Client: This site mixes exposed hydrophobic side chains with both acidic and basic ones. How does a binder cover the greasy parts without burying a charge unpartnered? The target is a bacterial protein containing a putative MazG NTP pyrophosphohydrolase catalytic core domain, and the binder is a nanobody.

Target: MTNTEELIAEGLTAFTLMAHNNSRAAGWYSDLETGEALDRNVPEMMALIHSEISEALEAFRKNLKDEKLPERDGVEVELADAMIRIADLAAYLRCDIGAAVIQKMRFNKTREDHKIQNRKQGGKKF

Starting nanobody: EVQLVESGGGVVQPGGSLRLSCAASGFIISKDIMYWYRQAAGIERELIASILGSRGRYYVDSVKGRFTISRDNSENTMYLQMNSLRAEDTGLYYCAADILSGNGGRAIMYWGQGTLVTVSS

A model of the two together, with the target as the first chain:
């Protein structure tokens, strides 16, 4: 792993651990009254990630600023919200997300090289 | 039965080093989130570091650069290397594991008994 890839993997996993710890501290994984651990609905957590992407789409279409962070574009904030939810879920599921992202990026780089060569030869648009 | 046993605490001078160990049994430490917390007198227990997967490490700002969390999967043991210790690092240090149950999707936190670290001149 290169120094840059190491930094990215460390940062991504630190981000997932931070996001997950913040969610636990905010009571999203325990009953507020009893303190008992909650059963989490993973498909529902995934749906909430999709909802942030839908909010980003609306913000882009309407060129909105964020209501709570008005110096930022709404699309920027909604994409950040989606990333936070993805990070929280990844840690919850015990994904080795930093390593997985680097592994996938390496794989995609090889395919992208082949796609670029094919696109030049065949005039592919995408 | 899940058990976590901390060791390695003691008395050190400011600027000194200690290495804490957390021996785990009843689960595989490489598959769940492991934590170090500390509790100073009169203060709530605070997270200081966590570890997940091959490269996942998180540190709060007050210990970053001075403390290193690590694990030895063959011995099912987590470590905390504490360098450049300060008086404010004095406290009871706990290891913890947040173990995800299979079918329920429920994660349950388990705690060790704690090991005392005293940093004094």
């Amino acid at each position: 792993m290169t120094n840059t890839e190491e930094l990215i993997a460390e940062g991504l996993t630190a981000f997932t651990l931070m996001a997950h710890n913040n969610s636990r501290a905010a009571g999203w994984y325990s009953d507020l009254e009893t303190g008992e651990a909650l059963d989490r609905n993973v498909p529902e957590m995934m749906a909430l990630i999709h909802s942030e992407i839908s909010e980003a789409l609306e913000a882009f279409r309407k060129n909105l600023k964020d209501e709570k962070l008005p110096e930022r574009d709404g699309v920027e904030v909604e994409l950040a919200d989606a990333m936070i939810r993805i990070a929280d879920l990844a840690a919850y599921l015990r994904c080795d997300i930093g390593a997985a992202v680097i592994q996938k990026m390496r794989f995609n780089k090889t395919r992208e090289d082949h796609k670029i060569q094919n696109r030049k030869q065949g005039g592919k648009k995408f | 039965e899940v058990q976590l046993v901390e060791s390695g605490g003691g008395v050190v001078q400011p600027g000194g080093s200690l290495r804490l160990s957390c021996a785990a049994s009843g689960f595989i430490i490489s598959k769940d989130i492991m934590y170090w917390y500390r509790q100073a007198a009169g203060i709530e227990r605070e997270l200081i570091a966590s570890i997940l997967g091959s490269r996942g490490r998180y540190y709060v700002d007050s210990v970053k650069g001075r403390f290193t969390i690590s694990r030895d999967n063959s011995e099912n043991t987590m470590y905390l290397q504490m360098n450049s210790l300060r008086a404010e690092d004095t406290g009871l240090y706990y290891c913890a594991a947040d173990i995800l149950s299979g079918n329920g999707g429920r994660a349950i936190m388990y705690w060790g008994q704690g090991t005392l670290v005293t940093v004094s001149s």

Consultant: We can compare a ranked series of variants, each made from the best so far, the working design. The structures are predicted, and every binding outcome is computed from them rather than measured. Numbering is sequential along each chain and follows no antibody scheme.

Client: Does D32S leave the target bound more firmly than the starting design does?

Consultant: No, less firmly, by the prediction. D32 in CDR1 forms a salt bridge with target R94, which the short, neutral serine hardly reaches. That lost pairing probably explains the drop, though binder R55 also loses contact with target M1 and E6.

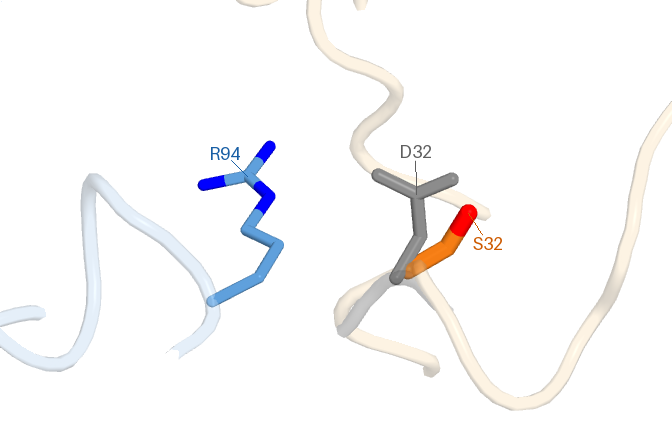
D32S beside target R94, with the old side chain gray, the new one orange and target residues blue. These views use one predicted model apiece and draw its polar contacts as dashes; the description keeps to bonds found in a majority of the models.

Client: I'm deciding whether to order D32Y with G56N. Better or worse than the working design?

Consultant: Far worse; predicted binding drops sharply. Tyrosine removes the charge facing target R94, and asparagine adds a side chain in CDR2 where glycine grazes target T13 and L17. No reliable bound arrangement emerges, and neither mutation can be singled out.

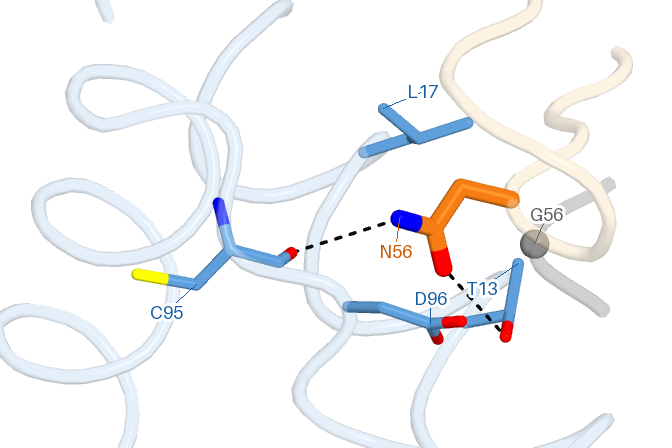
G56N with target T13, L17, C95 and D96.

Client: Characterise the outcome of R106N.

Consultant: Severely impaired binding is predicted. R106 in CDR3 lies along target loop residues A37, L38 and D39, hydrogen-bonding to the A37 backbone and pairing with the D39 carboxylate. Asparagine has neither that reach nor that charge, which may be why the variant cannot be placed with confidence.

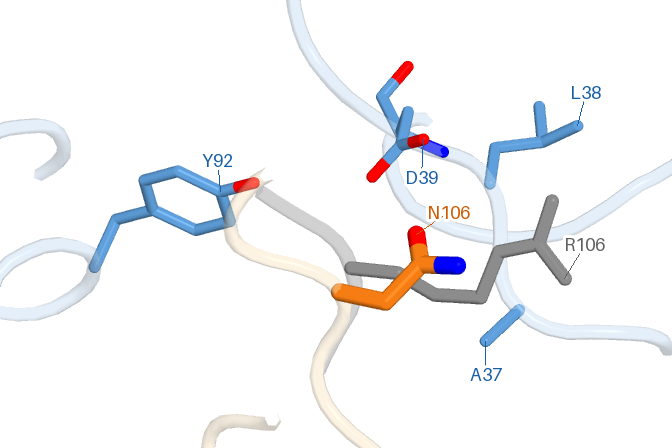
R106N with target A37, L38, D39 and Y92.

Client: Frankly, is D32E bad news?

Consultant: No, good news: predicted binding rises greatly, and this becomes the working design. Glutamate keeps the salt bridge to target R94, while binder R55 gains contact with target E10. The charge is unchanged, so the extra methylene plausibly lets the pair meet with better geometry.

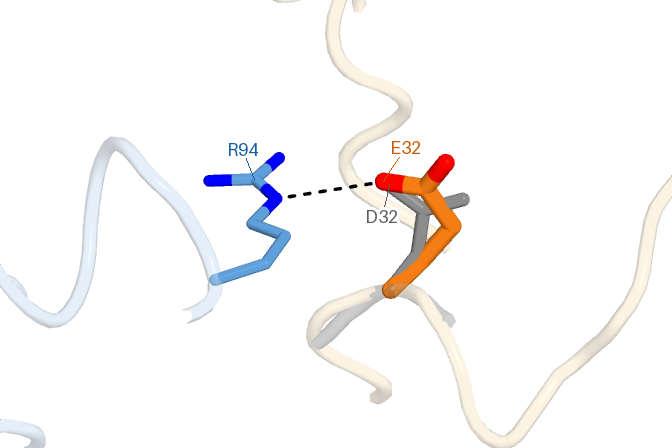
D32E with target R94.

Client: I'm worried G104L might wreck binding. Should I be?

Consultant: Yes, it is predicted to worsen greatly. Either residue at this CDR3 position bonds to target Y92 through its backbone. Binder G105 gains a similar bond, while binder S54 loses its backbone bond to target D96. Those small changes don't explain so large a loss.

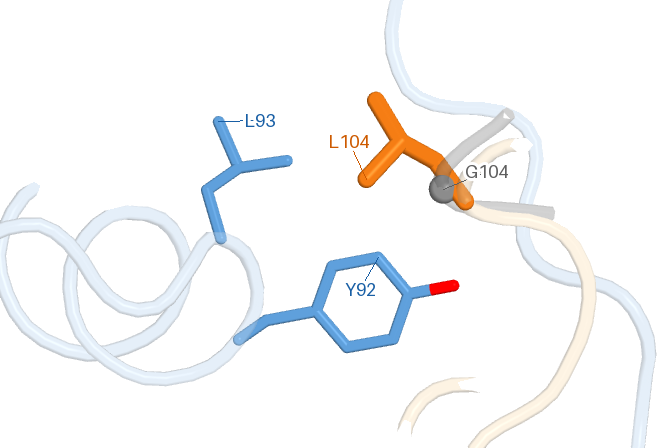
G104L with target Y92 and L93.

Client: Is the E32W variant a weaker or stronger partner?

Consultant: Much weaker, according to the prediction, with no dependable binding pose. The bulky, neutral indole cannot replace glutamate's salt bridge to target R94. Together with the serine result, this suggests that position 32 needs an acid.

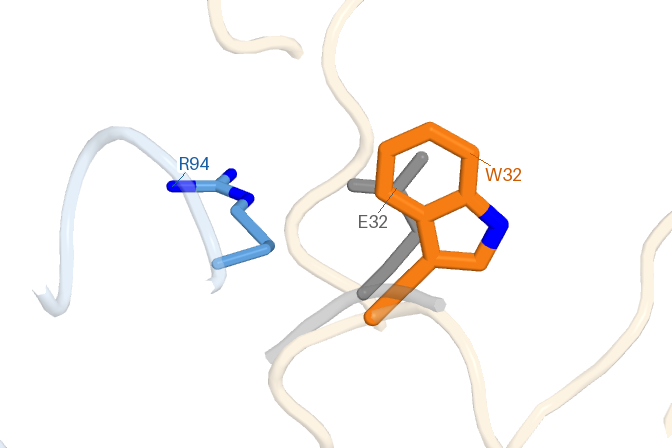
E32W with target R94.

Client: Do Y58W and A107I together hold the target more firmly?

Consultant: No, far less firmly in the model. In CDR2, W58 covers target L17 and M18 as tyrosine does. In CDR3, A107 only brushes the target, whereas isoleucine presses against its Y29 and Y92. Nearby contacts reshuffle: binder D98 gains a salt bridge to target R24, but binder G105 loses its backbone bond to target R40. Crowding of CDR3 is possible, though this step doesn't separate the mutations.

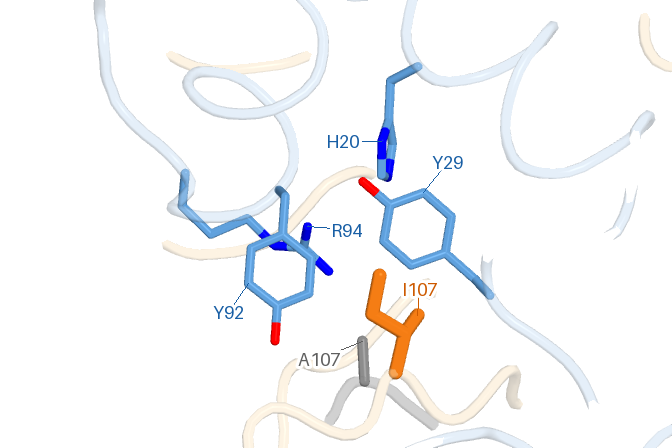
A107I with target H20, Y29, Y92 and R94.

Client: If I order S54I, should I expect better or worse binding?

Consultant: Neither; it is predicted to be about the same, so S54 stays. This CDR2 serine hydrogen-bonds to target D96 through both backbone and side chain, while isoleucine makes no lasting contact. Those bonds may be worth little when water can replace them, or a new contact between binder M109 and target R24 may compensate.

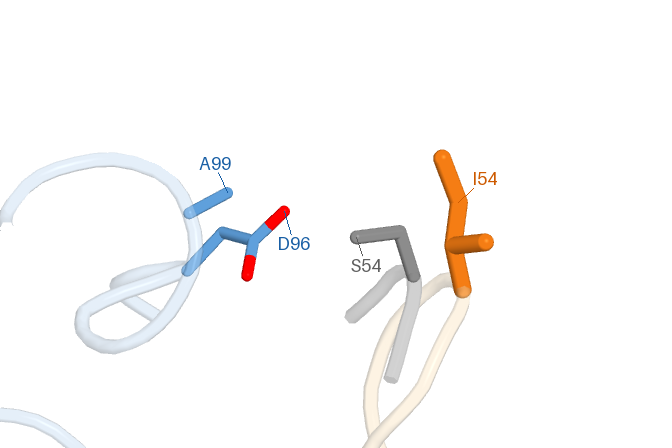
S54I with target D96 and A99.

Client: How would you characterise Y58F?

Consultant: Essentially unchanged predicted binding, so Y58 stays. Both rings rest against target L17 and M18. That hydrophobic patch apparently has little use for the tyrosine hydroxyl.

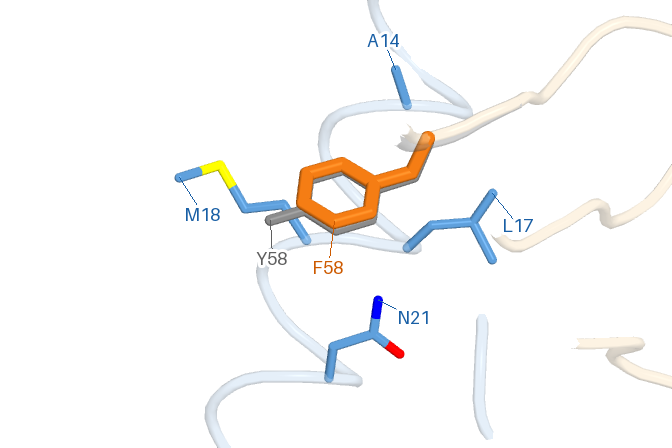
Y58F with target A14, L17, M18 and N21.

Client: Is D98E bad news for binding?

Consultant: No, modelled binding rises, and E98 joins the working design. D98 in CDR3 already holds target R94 through a salt bridge and a backbone hydrogen bond. Glutamate keeps both, and adds a salt bridge to target R24 and a hydrogen bond to target H20, lying against each. Its longer reach seems to outweigh the hydrogen bonds lost from binder Y37 to target R24 and from binder S54 to target D96.

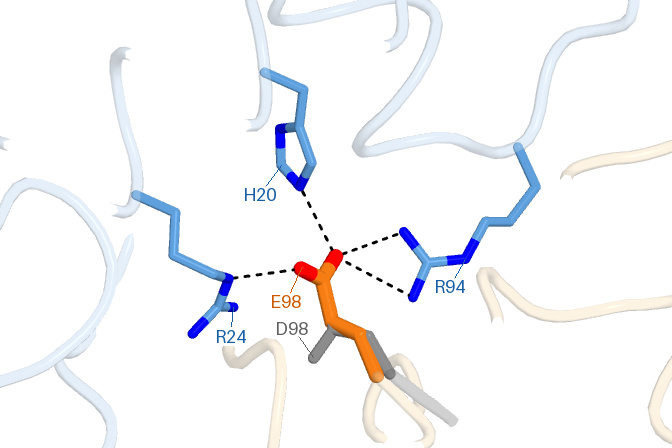
D98E with target H20, R24 and R94.

Client: Should I worry about G105T?

Consultant: No, it is predicted to leave binding about where it is. This CDR3 position bonds to target R40 backbone to backbone, which threonine does just as glycine does. The working design keeps glycine at this step.

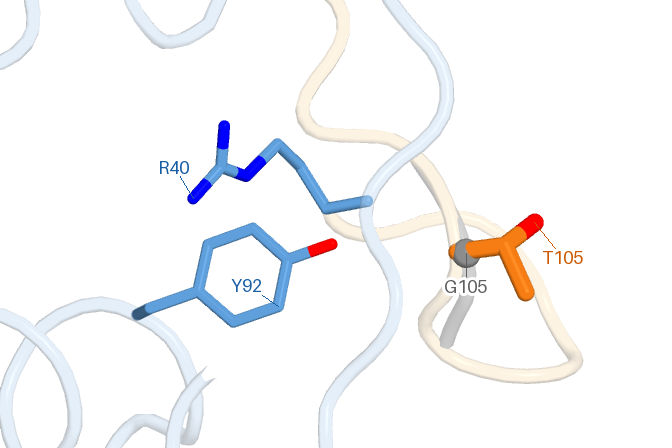
G105T with target R40 and Y92.

Client: Does A107S make a weaker or stronger partner?

Consultant: Neither, the prediction suggests, so A107 stays. Serine keeps the contact with target Y92 and trades alanine's backbone bond to target R24 for a hydrogen bond to target R94. The new bond may only repay that loss and the cost of taking a hydroxyl out of water.

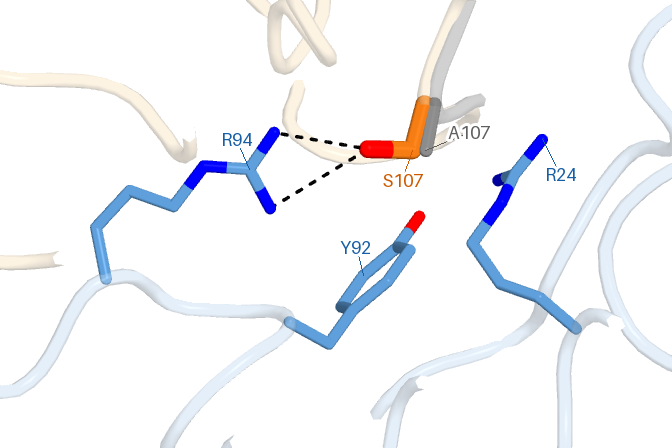
A107S with target R24, Y92 and R94.

Client: I'm curious whether G105P with A107E gives a firmer hold.

Consultant: No, a far looser one is predicted. Proline keeps the backbone bond to target R40 and adds contact with target Y92. E107 engages target H20 and R94, while binder E98 loses its hold on that histidine and its salt bridge to that arginine. The two acids may be competing for the same partners, but proline's rigidity could also contribute.

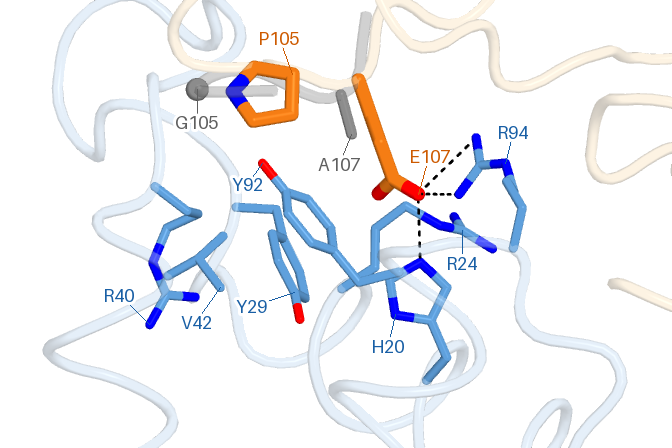
A107E and G105P with target H20, R24, Y29, R40, V42, Y92 and R94.

Client: Suppose I order G104R with G105T. Better or worse?

Consultant: Better; computed binding improves, and both enter the working design. Position 104 keeps its backbone bond to target Y92, and position 105 its bond to target R40, so the contacts don't explain the gain. G105T alone is neutral, which points to the arginine, at least in threonine's company. Given leucine's poor showing at 104, bulk alone is an unlikely reason.

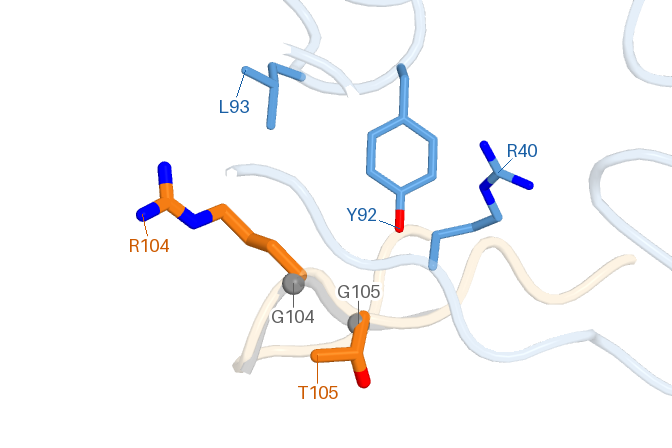
G104R and G105T with target R40, Y92 and L93.

Client: Characterise the outcome of E98R with R106T.

Consultant: Heavily impaired predicted binding, with no trustworthy pose. E98R puts a positive charge where an acid bridges target R24 and R94. R106T removes the long cation that pairs with target D39. Either could be damaging, and their shares can't be separated here.

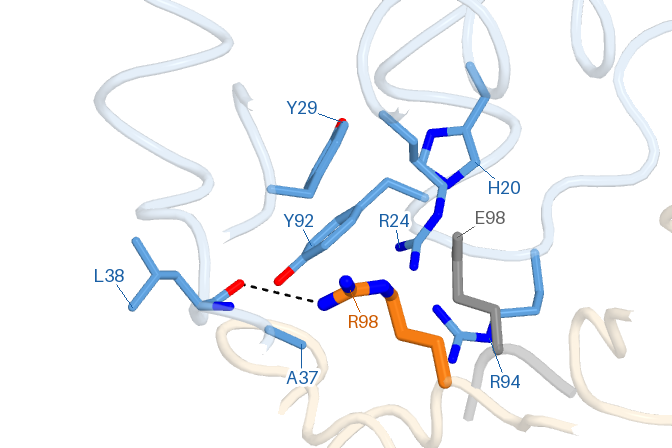
E98R with target H20, R24, Y29, A37, L38, Y92 and R94.

Client: Be blunt: is I33Q with L100Q bad news?

Consultant: Yes, modelled binding suffers badly. I33 in CDR1 sits against target A91 and R94, and glutamine leaves them for target L17. In CDR3, Q100 stays on target Y92, as leucine does, and adds a hydrogen bond to its backbone. Both mutations replace hydrocarbon with an amide, so the pair probably pays more to shed water than that bond returns.

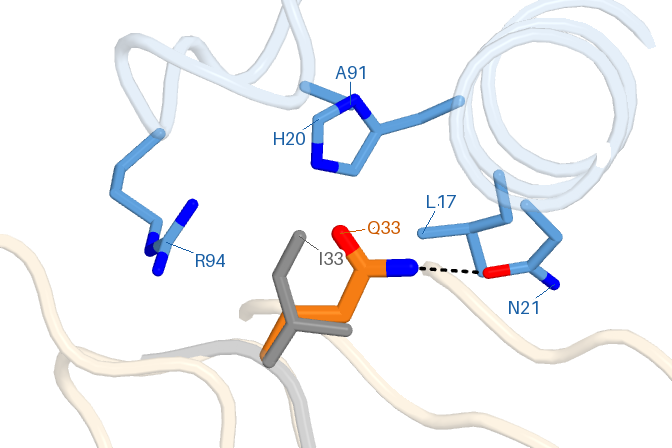
I33Q with target L17, H20, N21, A91 and R94.

Client: Could T105S wreck binding?

Consultant: No, it is expected to make little difference, and T105 stays. The backbone bond to target R40 survives without threonine's methyl group. Glycine, threonine and serine all seem to serve, as fits a contact made by the main chain.

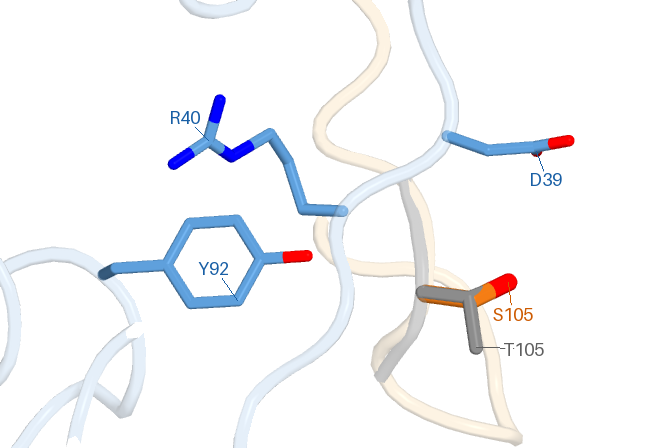
T105S with target D39, R40 and Y92.

Client: Is the variant with I33H and R55L a weaker or stronger partner?

Consultant: Far weaker, as modelled. H33 still touches target R94, but swaps isoleucine's packing against target A91 for a bond to its backbone, and meets target H20. In CDR2, R55 pairs with target E6 and lies along its A9 and E10; leucine instead settles on target T16, L17 and A91. The whole binder shifts, and its E98 loses the hydrogen bond to target H20. The original residues may help set the orientation, though neither is tested alone.

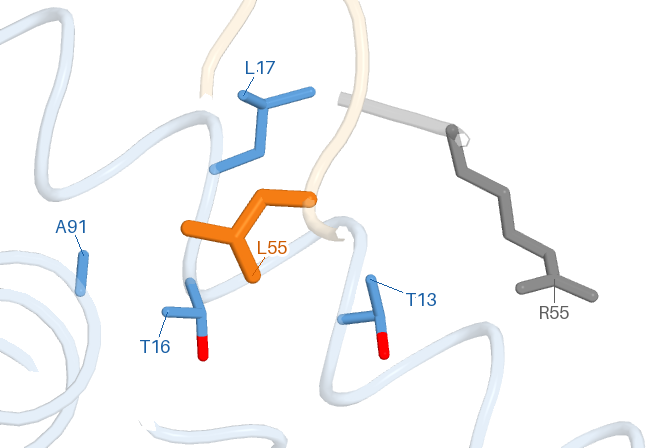
R55L with target T13, T16, L17 and A91, the old binder laid onto the new pose.

Client: Which design ranks best overall?

Consultant: The one carrying D32E, D98E, G104R and G105T. It is predicted to bind far better than the start, and its interface is modelled with confidence.

Final nanobody: EVQLVESGGGVVQPGGSLRLSCAASGFIISKEIMYWYRQAAGIERELIASILGSRGRYYVDSVKGRFTISRDNSENTMYLQMNSLRAEDTGLYYCAAEILSGNRTRAIMYWGQGTLVTVSS

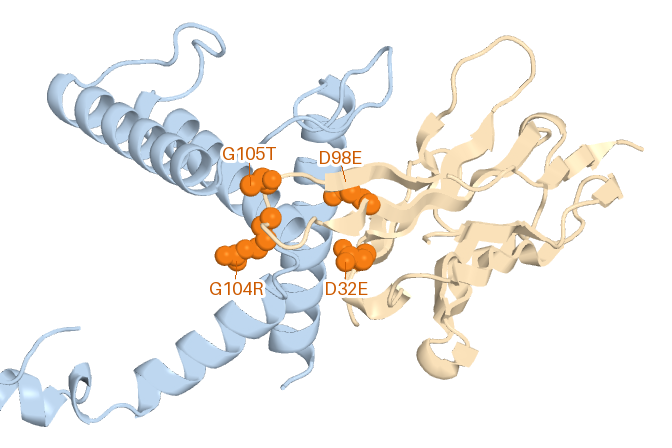
The final complex, with the target pale blue, the binder pale orange and side chains that differ from the start as orange spheres.

Client: So what does this target want from a binder?

Consultant: The predictions favor acids with enough reach: glutamate at binder position 32 for target R94, and at 98 for target H20, R24 and R94. They also favor arginine at 106, stretched along the target loop to D39. Arginine at 104 appears helpful alongside T105, for reasons the contacts leave open.

Around those charges, they favor keeping the hydrophobic contacts: binder I33 and L52 against target A91 and R94, binder L100 on target Y92, and tyrosine or phenylalanine at 58 over target L17 and M18. Binder R55 also seems worth keeping opposite target E6. The case for I33, R55 and L100 comes from paired mutations, however, and that for L52 from its contacts alone.

Binder positions 54 and 105 allow some variation, and 107 accepts alanine or serine. The predictions argue against a neutral residue at 32, a short neutral one at 106 and leucine at 104. Less directly, they warn against reversing the charge at 98, making the hydrophobic contacts polar, or placing a bulky or acidic residue at 107.